Let's begin with the two partners. The target is a polymerase beta nucleotidyltransferase domain-containing protein from the Parcubacteria group.

Target sequence: MLNLTEEQKTRLKVVAEKYSLKFVVAHGSYATGKEHKGSDLDIAVLGIKEIPFHKQLELHGDLANIFGDNEIRELDLKELNKTDALFRYLVVRDGVLLCGNNADYEEFKAYARRDFELSKDLFDLEELLVKKQNKLLHRAYA

The binder is a nanobody, a single antibody domain that binds mostly through three loops, CDR1, CDR2 and CDR3.

Starting nanobody: QVQLVESGGGLVQAGGSLRLSCAASGSISSINLMGWYRQAPGKQRELVAAIRPTGKTDYADSVKGRFTLSRDNAKNTVYLQMNSLKPEDTAVYYCNVLGTDGYWGQGTQVTVSS

Modelled complex:
């Protein structure tokens, strides 16, 4: 389970302000307490707007200075504006808020759950429509 | 305190190669993510390549496939192999730790003639 020192919390707030982040979330095994030797430290962030490539690398460096990034424990950083509905859902299902406004994070969690459920409903509808089309084609040729 | 010293620059013909070195004079156990930047006259300094302690690398689109970044932890040194050099690669090249507002060295001049 990931626990931050007061120094780490302070440094993380400075980083969040530098990159205009709404929040920073731990997810994966360190968020659920199921980490083992070799597990990555999985961090997700939400920027007020999409973070360009060079800024993401600099952000990764700043986070690595706080948490470490090495052969024993790699730091994995994802920017949530650039992820799909399933990934966002998995992050909020297991995620632990490390920094940022709790109301912003709760709003994002509600969004991610709704977005995932809508995506799932659309896939289910597409499957049903394909089955209906196949039945119509079968009748036409039978 | 870790000091970073760039070397290996020079004058080279287009299509040629150079290898830049970034040597640390102290412990690099605190160096988590290292990178090479470059600054051409009248332009802003830009990130060219970055390497993690694990050896994983990232490159700017303008240099992908031509530049290779590597790390020798035993020698506290990071190398930038630059192949197929173009005149637009002409710049002063700097190494630094990513995510720092830290001190910039003098860099090493790379000049690519047509």
């Amino acid at each position: 389970m990931l626990n931050l020192t007061e120094e780490q919390k302070t440094r993380l707030k400075v980083v969040a302000e530098k990159y205009s982040l709404k929040f920073v979330v731990a997810h994966g095994s360190y968020a659920t307490g199921k980490e083992h030797k070799g597990s990555d430290l999985d961090i997700a962030v939400l920027g007020i707007k999409e973070i360009p490539f060079h800024k993401q690398l600099e952000l990764h460096g700043d986070l690595a200075n706080i948490f470490g990034d090495n052969e024993i424990r790699e730091l994995d950083l994802k920017e949530l504006n650039k992820t799909d509905a399933l990934f966002r859902y998995l992050v909020v299902r297991d995620g632990v808020l490390l920094c940022g406004n709790n109301a912003d994070y709760e709003e994002f969690k509600a969004y991610a759950r709704r977005d995932f459920e809508l995506s799932k409903d659309l896939f289910d509808l597409e499957e049903l429509l394909v089955k209906k089309q196949n039945k119509l084609l079968h009748r036409a040729y039978a | 305190q870790v000091q970073l010293v760039e070397s290996g620059g020079g004058l080279v013909q287009a299509g040629g190669s150079l290898r830049l070195s970034c040597a640390a004079s102290g412990s690099i156990s605190s160096i988590n993510l290292m990178g090479w930047y470059r600054q051409a006259p009248g332009k802003q300094r830009e990130l060219v390549a970055a390497i993690r302690p694990t050896g994983k690398t990232d490159y700017a689109d303008s240099v992908k496939g031509r530049f290779t970044l590597s790390r020798d932890n035993a020698k506290n040194t990071v190398y930038l192999q630059m192949n197929s050099l173009k005149p637009e690669d002409t710049a002063v090249y700097y190494c630094n730790v990513l995510g720092t507002d830290g001190y910039w060295g003098q860099g090493t001049q790379v000049t690519v003639s047509s």

Both chains are numbered sequentially from their first residue, so the nanobody numbers are not a standard antibody scheme. Everything here is computed, structures and outcomes alike: none of these proteins has been made or tested, and every statement about binding is a prediction.

Now the site. The target offers helical residues Lys18, Phe53, His54, Leu57, Glu58, His60, Gly61, Asp62 and Asn65, then a loop with Asp69, Asn70, Glu71 and Glu74, and finally Leu75 on a strand. Notice how acidic this surface is, with a greasy spot around Phe53 and Leu57 and a lone lysine at Lys18.

In the starting model, the nanobody's Asn32 (CDR1) hydrogen-bonds to target Asn65 and to the backbone of target Ala64. Leu33, also in CDR1, rests against His60 and Gly61. Leu47 (framework), Asp58 (CDR2) and Leu98 (CDR3) all lie against Leu57. Thr54 (CDR2) sits on Asn70, and Asp101 (CDR3) forms a salt bridge with Lys18. This is our first baseline.

## Leu98Glu with Gly99Tyr

Two neighboring CDR3 substitutions. The variant is much less likely to bind, by the model, so the baseline stays. Leu98 covers target Leu57, while Gly99 makes only light contact with Lys18, Glu58, Gly61, Asp62 and Asn65. For the variant, the model offers no placement we can trust, so the new contacts are unknown. A charged glutamate is probably a poor replacement for a greasy side chain against Leu57, but the pair cannot be separated.

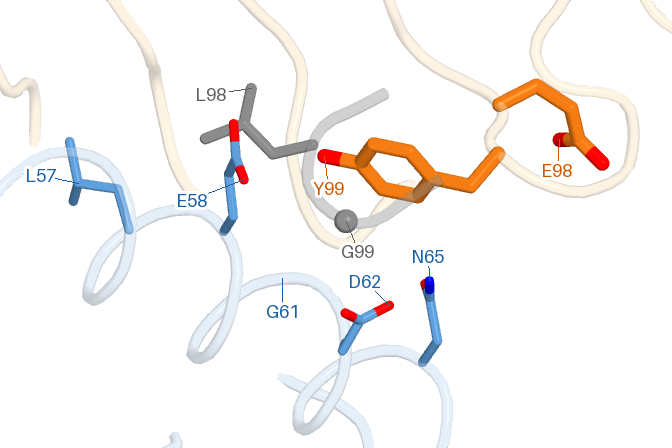
Leu98Glu and Gly99Tyr laid onto the earlier design's pose, with the old side chains gray, the new ones orange and target residues, including Leu57, Glu58 and Asp62, blue. Throughout, dashed lines are the polar contacts of just the one model drawn; the discussion ignores those that don't recur across predictions.

## Arg52Met

One substitution in CDR2. It is predicted to impair binding severely, and the baseline is unchanged. Arg52 lightly touches target His60, Asp69 and Leu75; with methionine, the model no longer settles on a reliable interface. The likely reason is charge: arginine's positive charge suits a site containing Asp69, and methionine has none to offer.

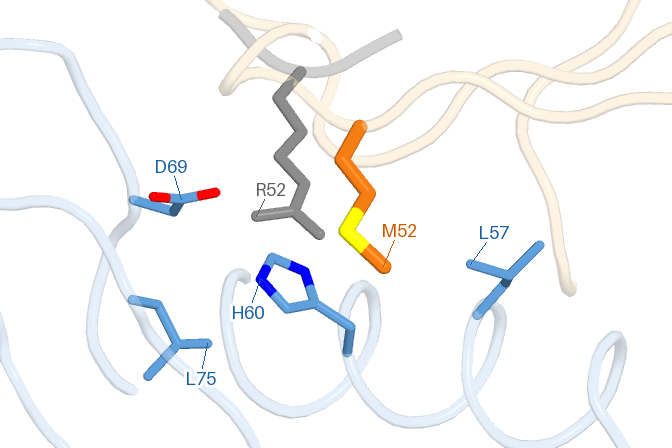
Arg52Met, shown with target residues Leu57, His60, Asp69 and Leu75.

## Gly99Ile

Back to CDR3, with position 99 changed alone. Predicted binding is far weaker, and we keep the baseline. The glycine grazes Lys18, Glu58, Gly61, Asp62 and Asn65 on the target, and the isoleucine variant has no dependable pose to compare. Those light contacts don't tell us why the change costs so much.

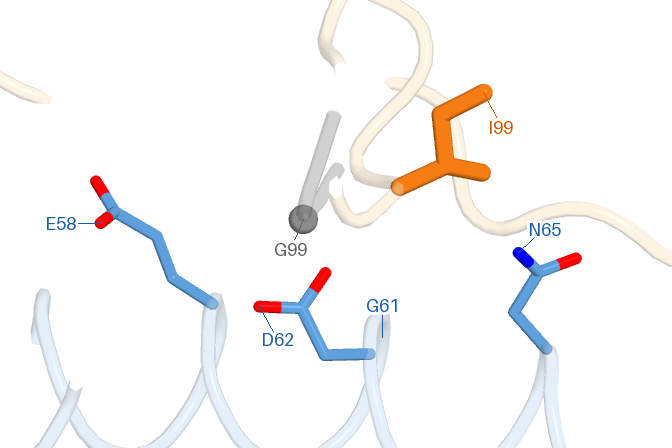
Gly99Ile, shown with target residues Glu58, Gly61, Asp62 and Asn65.

## Gly99Ala

The same position, now with the smallest possible side-chain addition. This variant too is far less likely to bind, by the model, and the baseline holds. Again the interface is lost from confident view. Alanine adds just one methyl group, so bulk alone is an uneasy explanation, and the contacts supply no better one.

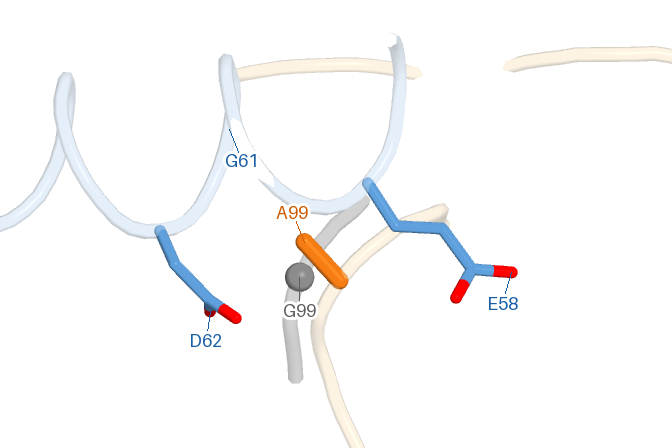
Gly99Ala, shown with target residues Glu58, Gly61 and Asp62.

## Asn32Met, Thr54Asn, Gly99Trp and Asp101His

Four substitutions spread over all three loops. Together they are expected to reduce affinity greatly, and the baseline remains. At stake are Asn32's hydrogen bonds to Asn65 and the Ala64 backbone, Thr54's contact with Asn70, Gly99's light touches and Asp101's salt bridge with Lys18. The model cannot place the variant with confidence, and with four changes at once, no single one can be blamed.

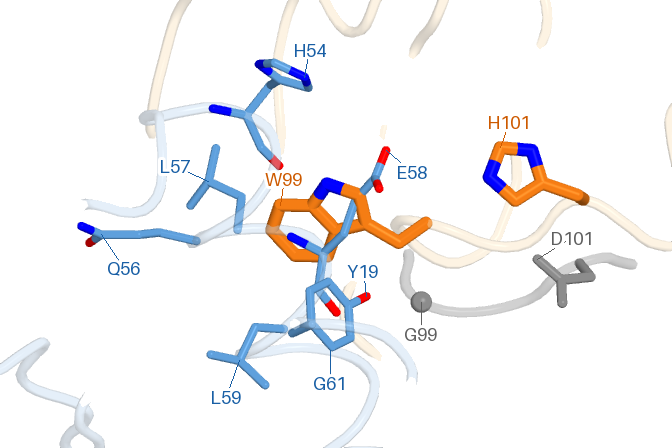
Gly99Trp and Asp101His laid onto the earlier design's pose, with target residues including His54, Leu57, Glu58 and Gly61.

## Thr54Asn with Tyr59Leu

Two CDR2 substitutions. The variant is less likely to bind, by the model, a plain loss rather than a drastic one, and it is not carried forward. Thr54 rests on target Asn70, and Tyr59 lightly touches Phe53. Losing tyrosine's aromatic ring near Phe53 may contribute, but the variant has no trustworthy pose, and asparagine at 54 could matter just as much.

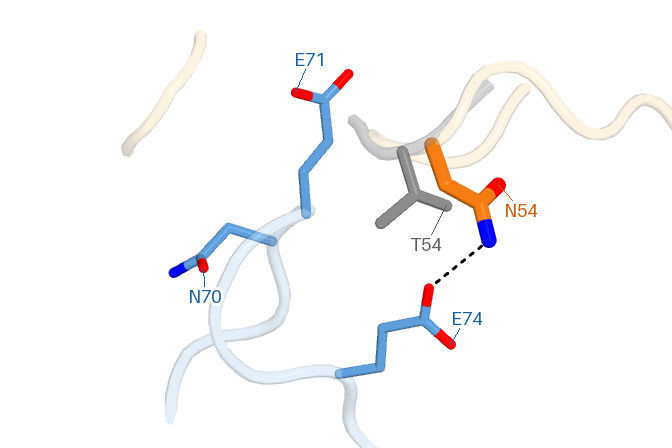
Thr54Asn, shown with target residues Asn70, Glu71 and Glu74.

## Asn32Val

A single CDR1 substitution. Predicted binding is about the same, so the baseline keeps its place. Asparagine's hydrogen bonds to Asn65 and the Ala64 backbone disappear, and valine keeps only a slight contact with Asn65. Nonpolar valine can't replace those side-chain bonds, so they probably contribute little to the prediction.

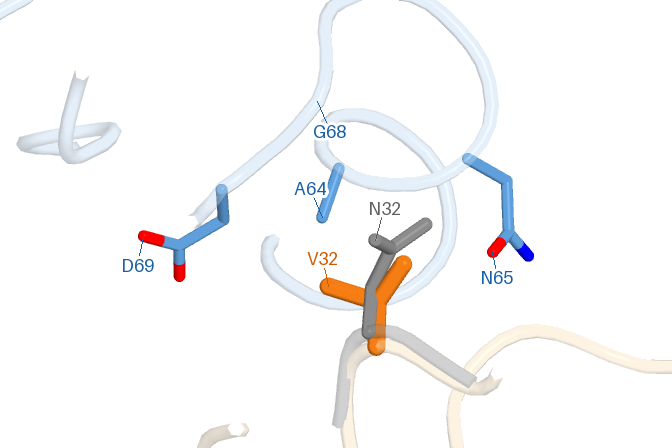
Asn32Val, shown with target residues Ala64, Asn65, Gly68 and Asp69.

## Thr54Val

A single substitution in CDR2. It too leaves predicted binding essentially level, and the baseline carries on. Threonine sits on Asn70; valine does the same and also reaches Glu71 and Glu74. The two side chains are nearly the same size, which may be why the swap is tolerated. The extra contacts bring no predicted gain.

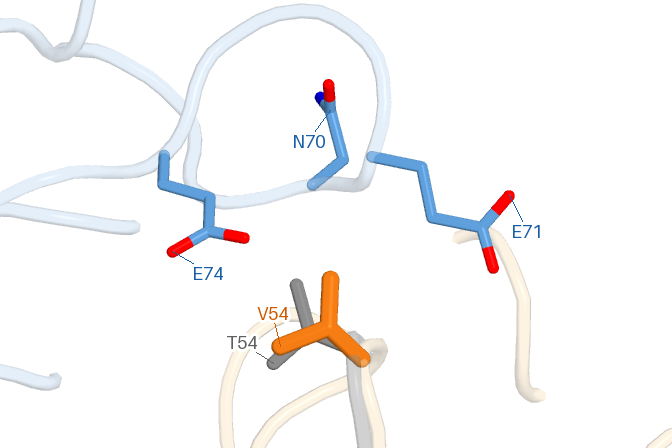
Thr54Val, shown with target residues Asn70, Glu71 and Glu74.

## Ser30Thr, Asp58His, Tyr59Asp and Gly99Asp

Four substitutions, again across the three loops. Predicted binding is much weaker, and the baseline stays. Ser30 barely meets target Asn65, Asp58 lies against Leu57, Tyr59 brushes Phe53, and Gly99 makes its usual light contacts. None of the replacements has a reliable pose. Aspartates at 59 and 99 add negative charge to an already acidic site, a plausible handicap, though the effects cannot be untangled.

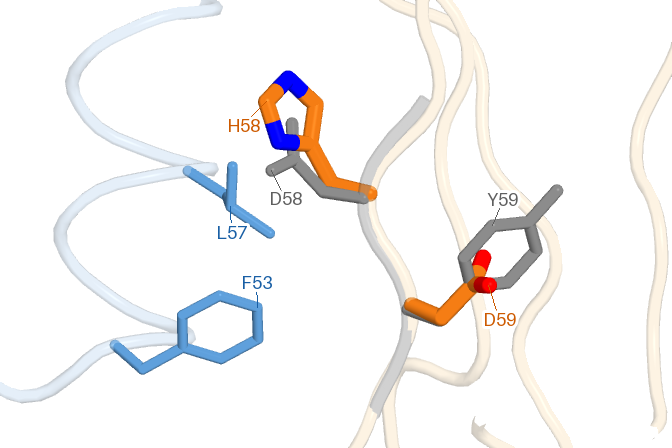
Asp58His and Tyr59Asp laid onto the earlier design's pose, with target residues Phe53 and Leu57.

## Asn32Asp

Position 32 in CDR1 once more, on its own. This substitution is predicted to impair binding badly, and the baseline is retained. Asparagine and aspartate are almost the same size, but aspartate is negatively charged. With Asp62 and Asp69 in the same region of the target, repulsion is a reasonable inference. It also fits the valine result: an uncharged residue is tolerated here even without the hydrogen bonds.

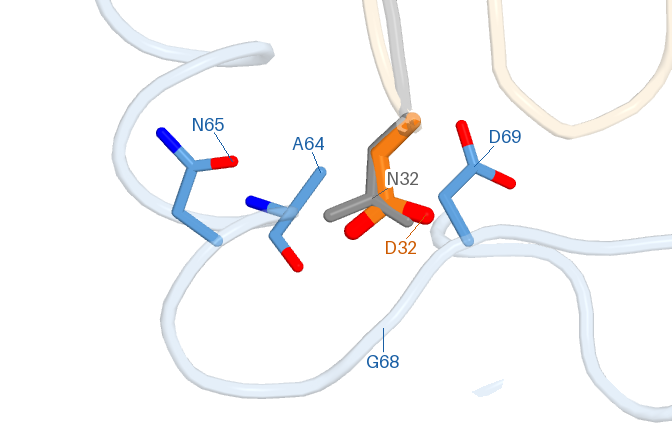
Asn32Asp laid onto the earlier design's pose, with target residues Ala64, Asn65, Gly68 and Asp69.

## Arg52Lys, Pro53Arg, Thr54Arg and Leu98Met

Three consecutive CDR2 positions plus one in CDR3. The variant is far less likely to bind, by the model, and the baseline is kept. Arg52 and Pro53 both lightly touch Asp69, Thr54 rests on Asn70, and Leu98 covers Leu57. On charge alone, extra arginines facing an acidic loop look attractive, yet the model finds no confident interface. The contacts don't explain why.

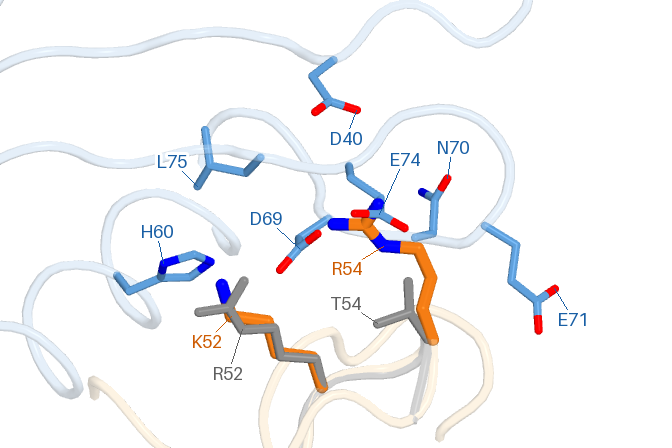
Arg52Lys and Thr54Arg laid onto the earlier design's pose, with target residues including His60, Asp69, Glu71 and Glu74.

## Asn32His, Leu33Val, Leu98His and Gly99Lys

Two substitutions in CDR1 and two in CDR3. Together they are expected to reduce affinity sharply, and the baseline stands. The residues replaced include Leu33, which lies on His60 and Gly61, and Leu98 on Leu57. Polar histidine is probably less at home than leucine against Leu57, but that is only one of four changes, and the variant's own contacts are uncertain.

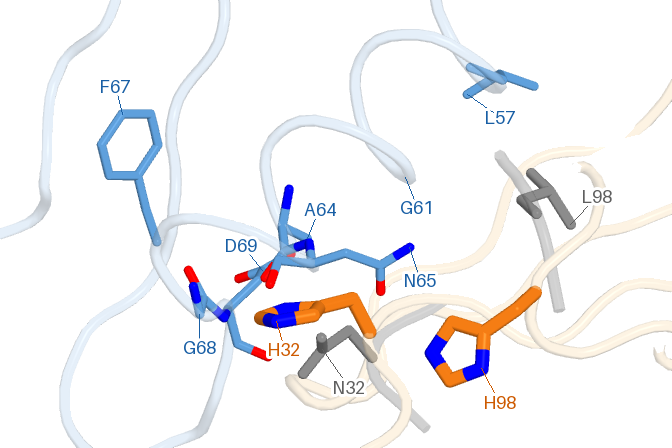
Asn32His and Leu98His laid onto the earlier design's pose, with target residues including Leu57, Ala64, Asn65 and Asp69.

## Ile31Gly, Leu33Thr, Asp101Pro and Gly102Arg

Two substitutions in CDR1 and two near the end of CDR3. This variant is more likely to bind, by the model, and becomes the new baseline. Asp101's salt bridge with Lys18 goes, while Arg102 forms one with target Glu58. Thr33 keeps only a light touch on His60, Asn32 lets go of Ala64, and Asp58 now also reaches Phe53. Position 31 has no steady contact before or after. A positive arginine suits this acidic surface and may help, but the four changes are not tested apart.

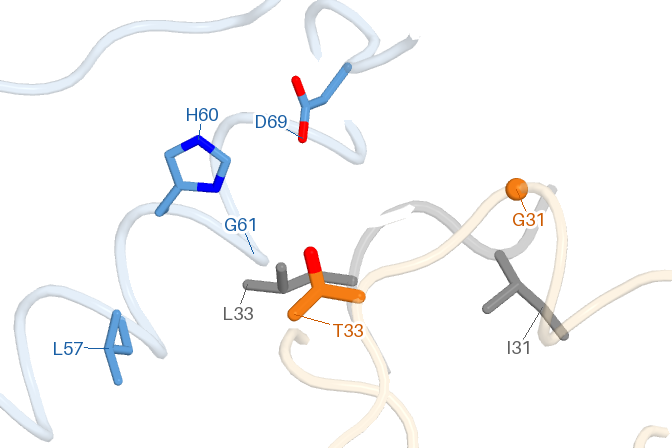
Ile31Gly and Leu33Thr, shown with target residues Leu57, His60, Gly61 and Asp69.

## Thr54Ser with Gly99Ser

One substitution in CDR2 and one in CDR3, on the new baseline. Predicted binding is stronger again, and this variant takes over. Ser54 still rests on Asn70 and Glu74, and it adds hydrogen bonds to Asp69 through both its backbone and its side chain. Ser99 touches Gly61, Asp62 and Asn65 only lightly. Nearby, Pro53 settles against Asp69 and Thr100 gains a hydrogen bond to Lys18. Small, polar serine plausibly suits Asp69, though the two substitutions share the credit.

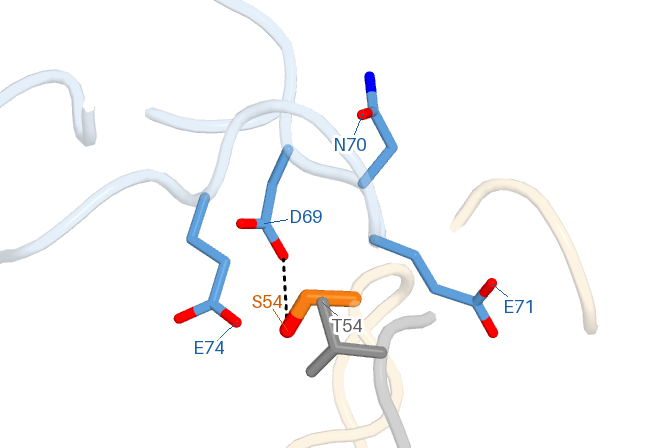
Thr54Ser, shown with target residues Asp69, Asn70, Glu71 and Glu74.

## Met34Arg

A single CDR1 substitution. It is predicted to improve binding by a large margin and becomes the baseline. Yet neither Met34 nor Arg34 steadily contacts the target. The changes lie elsewhere: framework Arg71 forms a salt bridge with target Glu71, Ser99 rests on Asp62, and Thr100's backbone hydrogen-bonds to Asn65, while Leu47 and Leu98 leave Leu57. Any benefit would have to be indirect, and the contacts don't show how it arises.

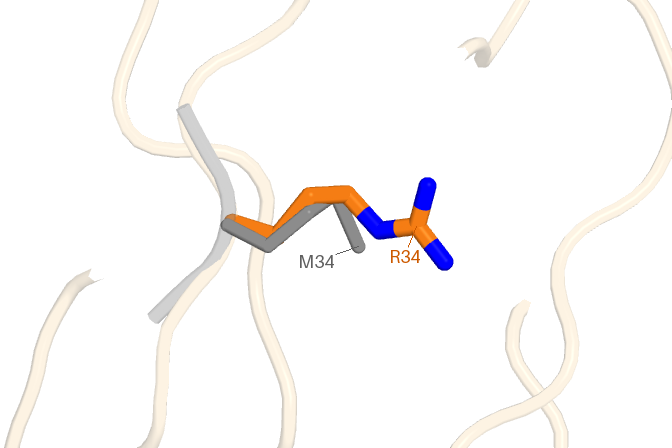
Met34Arg, with no target residue close enough to be drawn.

## The best design

That Met34Arg variant is the overall best, and by the model it is far more likely to bind than the starting nanobody.

Final nanobody: QVQLVESGGGLVQAGGSLRLSCAASGSISSGNTRGWYRQAPGKQRELVAAIRPSGKTDYADSVKGRFTLSRDNAKNTVYLQMNSLKPEDTAVYYCNVLSTPRYWGQGTQVTVSS

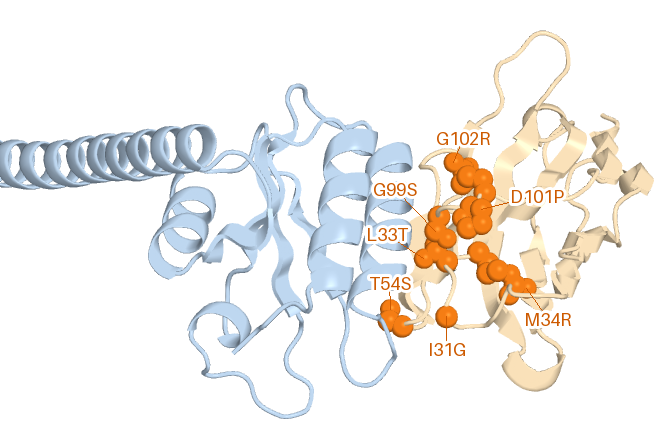
The whole final complex, with the target pale blue, the binder pale orange and the side chains that differ from the start shown as orange spheres.

## What this target wants from a binder

The predictions favor a binder that answers acidity with positive charge. In the final model, Arg102 pairs with Glu58, Arg71 pairs with Glu71, and Arg52 hydrogen-bonds to His60. Keep Arg52: methionine alone is predicted to be very costly, and lysine appears only in a failed combination. More arginine isn't automatically better, as the group with arginines at 53 and 54 shows.

At position 54, a small side chain is favored. Valine matches threonine, and serine appears in an improved pair. At 32, avoid negative charge; asparagine and valine are predicted to be equivalent.

Position 99 is sensitive. Alanine and isoleucine each fail alone, while serine succeeds alongside Thr54Ser in a later baseline, so its own effect is unknown. Next door, Thr100 is worth keeping for its hydrogen bonds to Lys18, Asp62 and Asn65.

Keep Leu98 too, since every variant that replaces it does badly, though always in company. Asp58 sits against Phe53 and Leu57, and its one replacement, also in a group, fares poorly. Finally, Arg34 is a reminder that a residue can matter to the prediction without touching the target.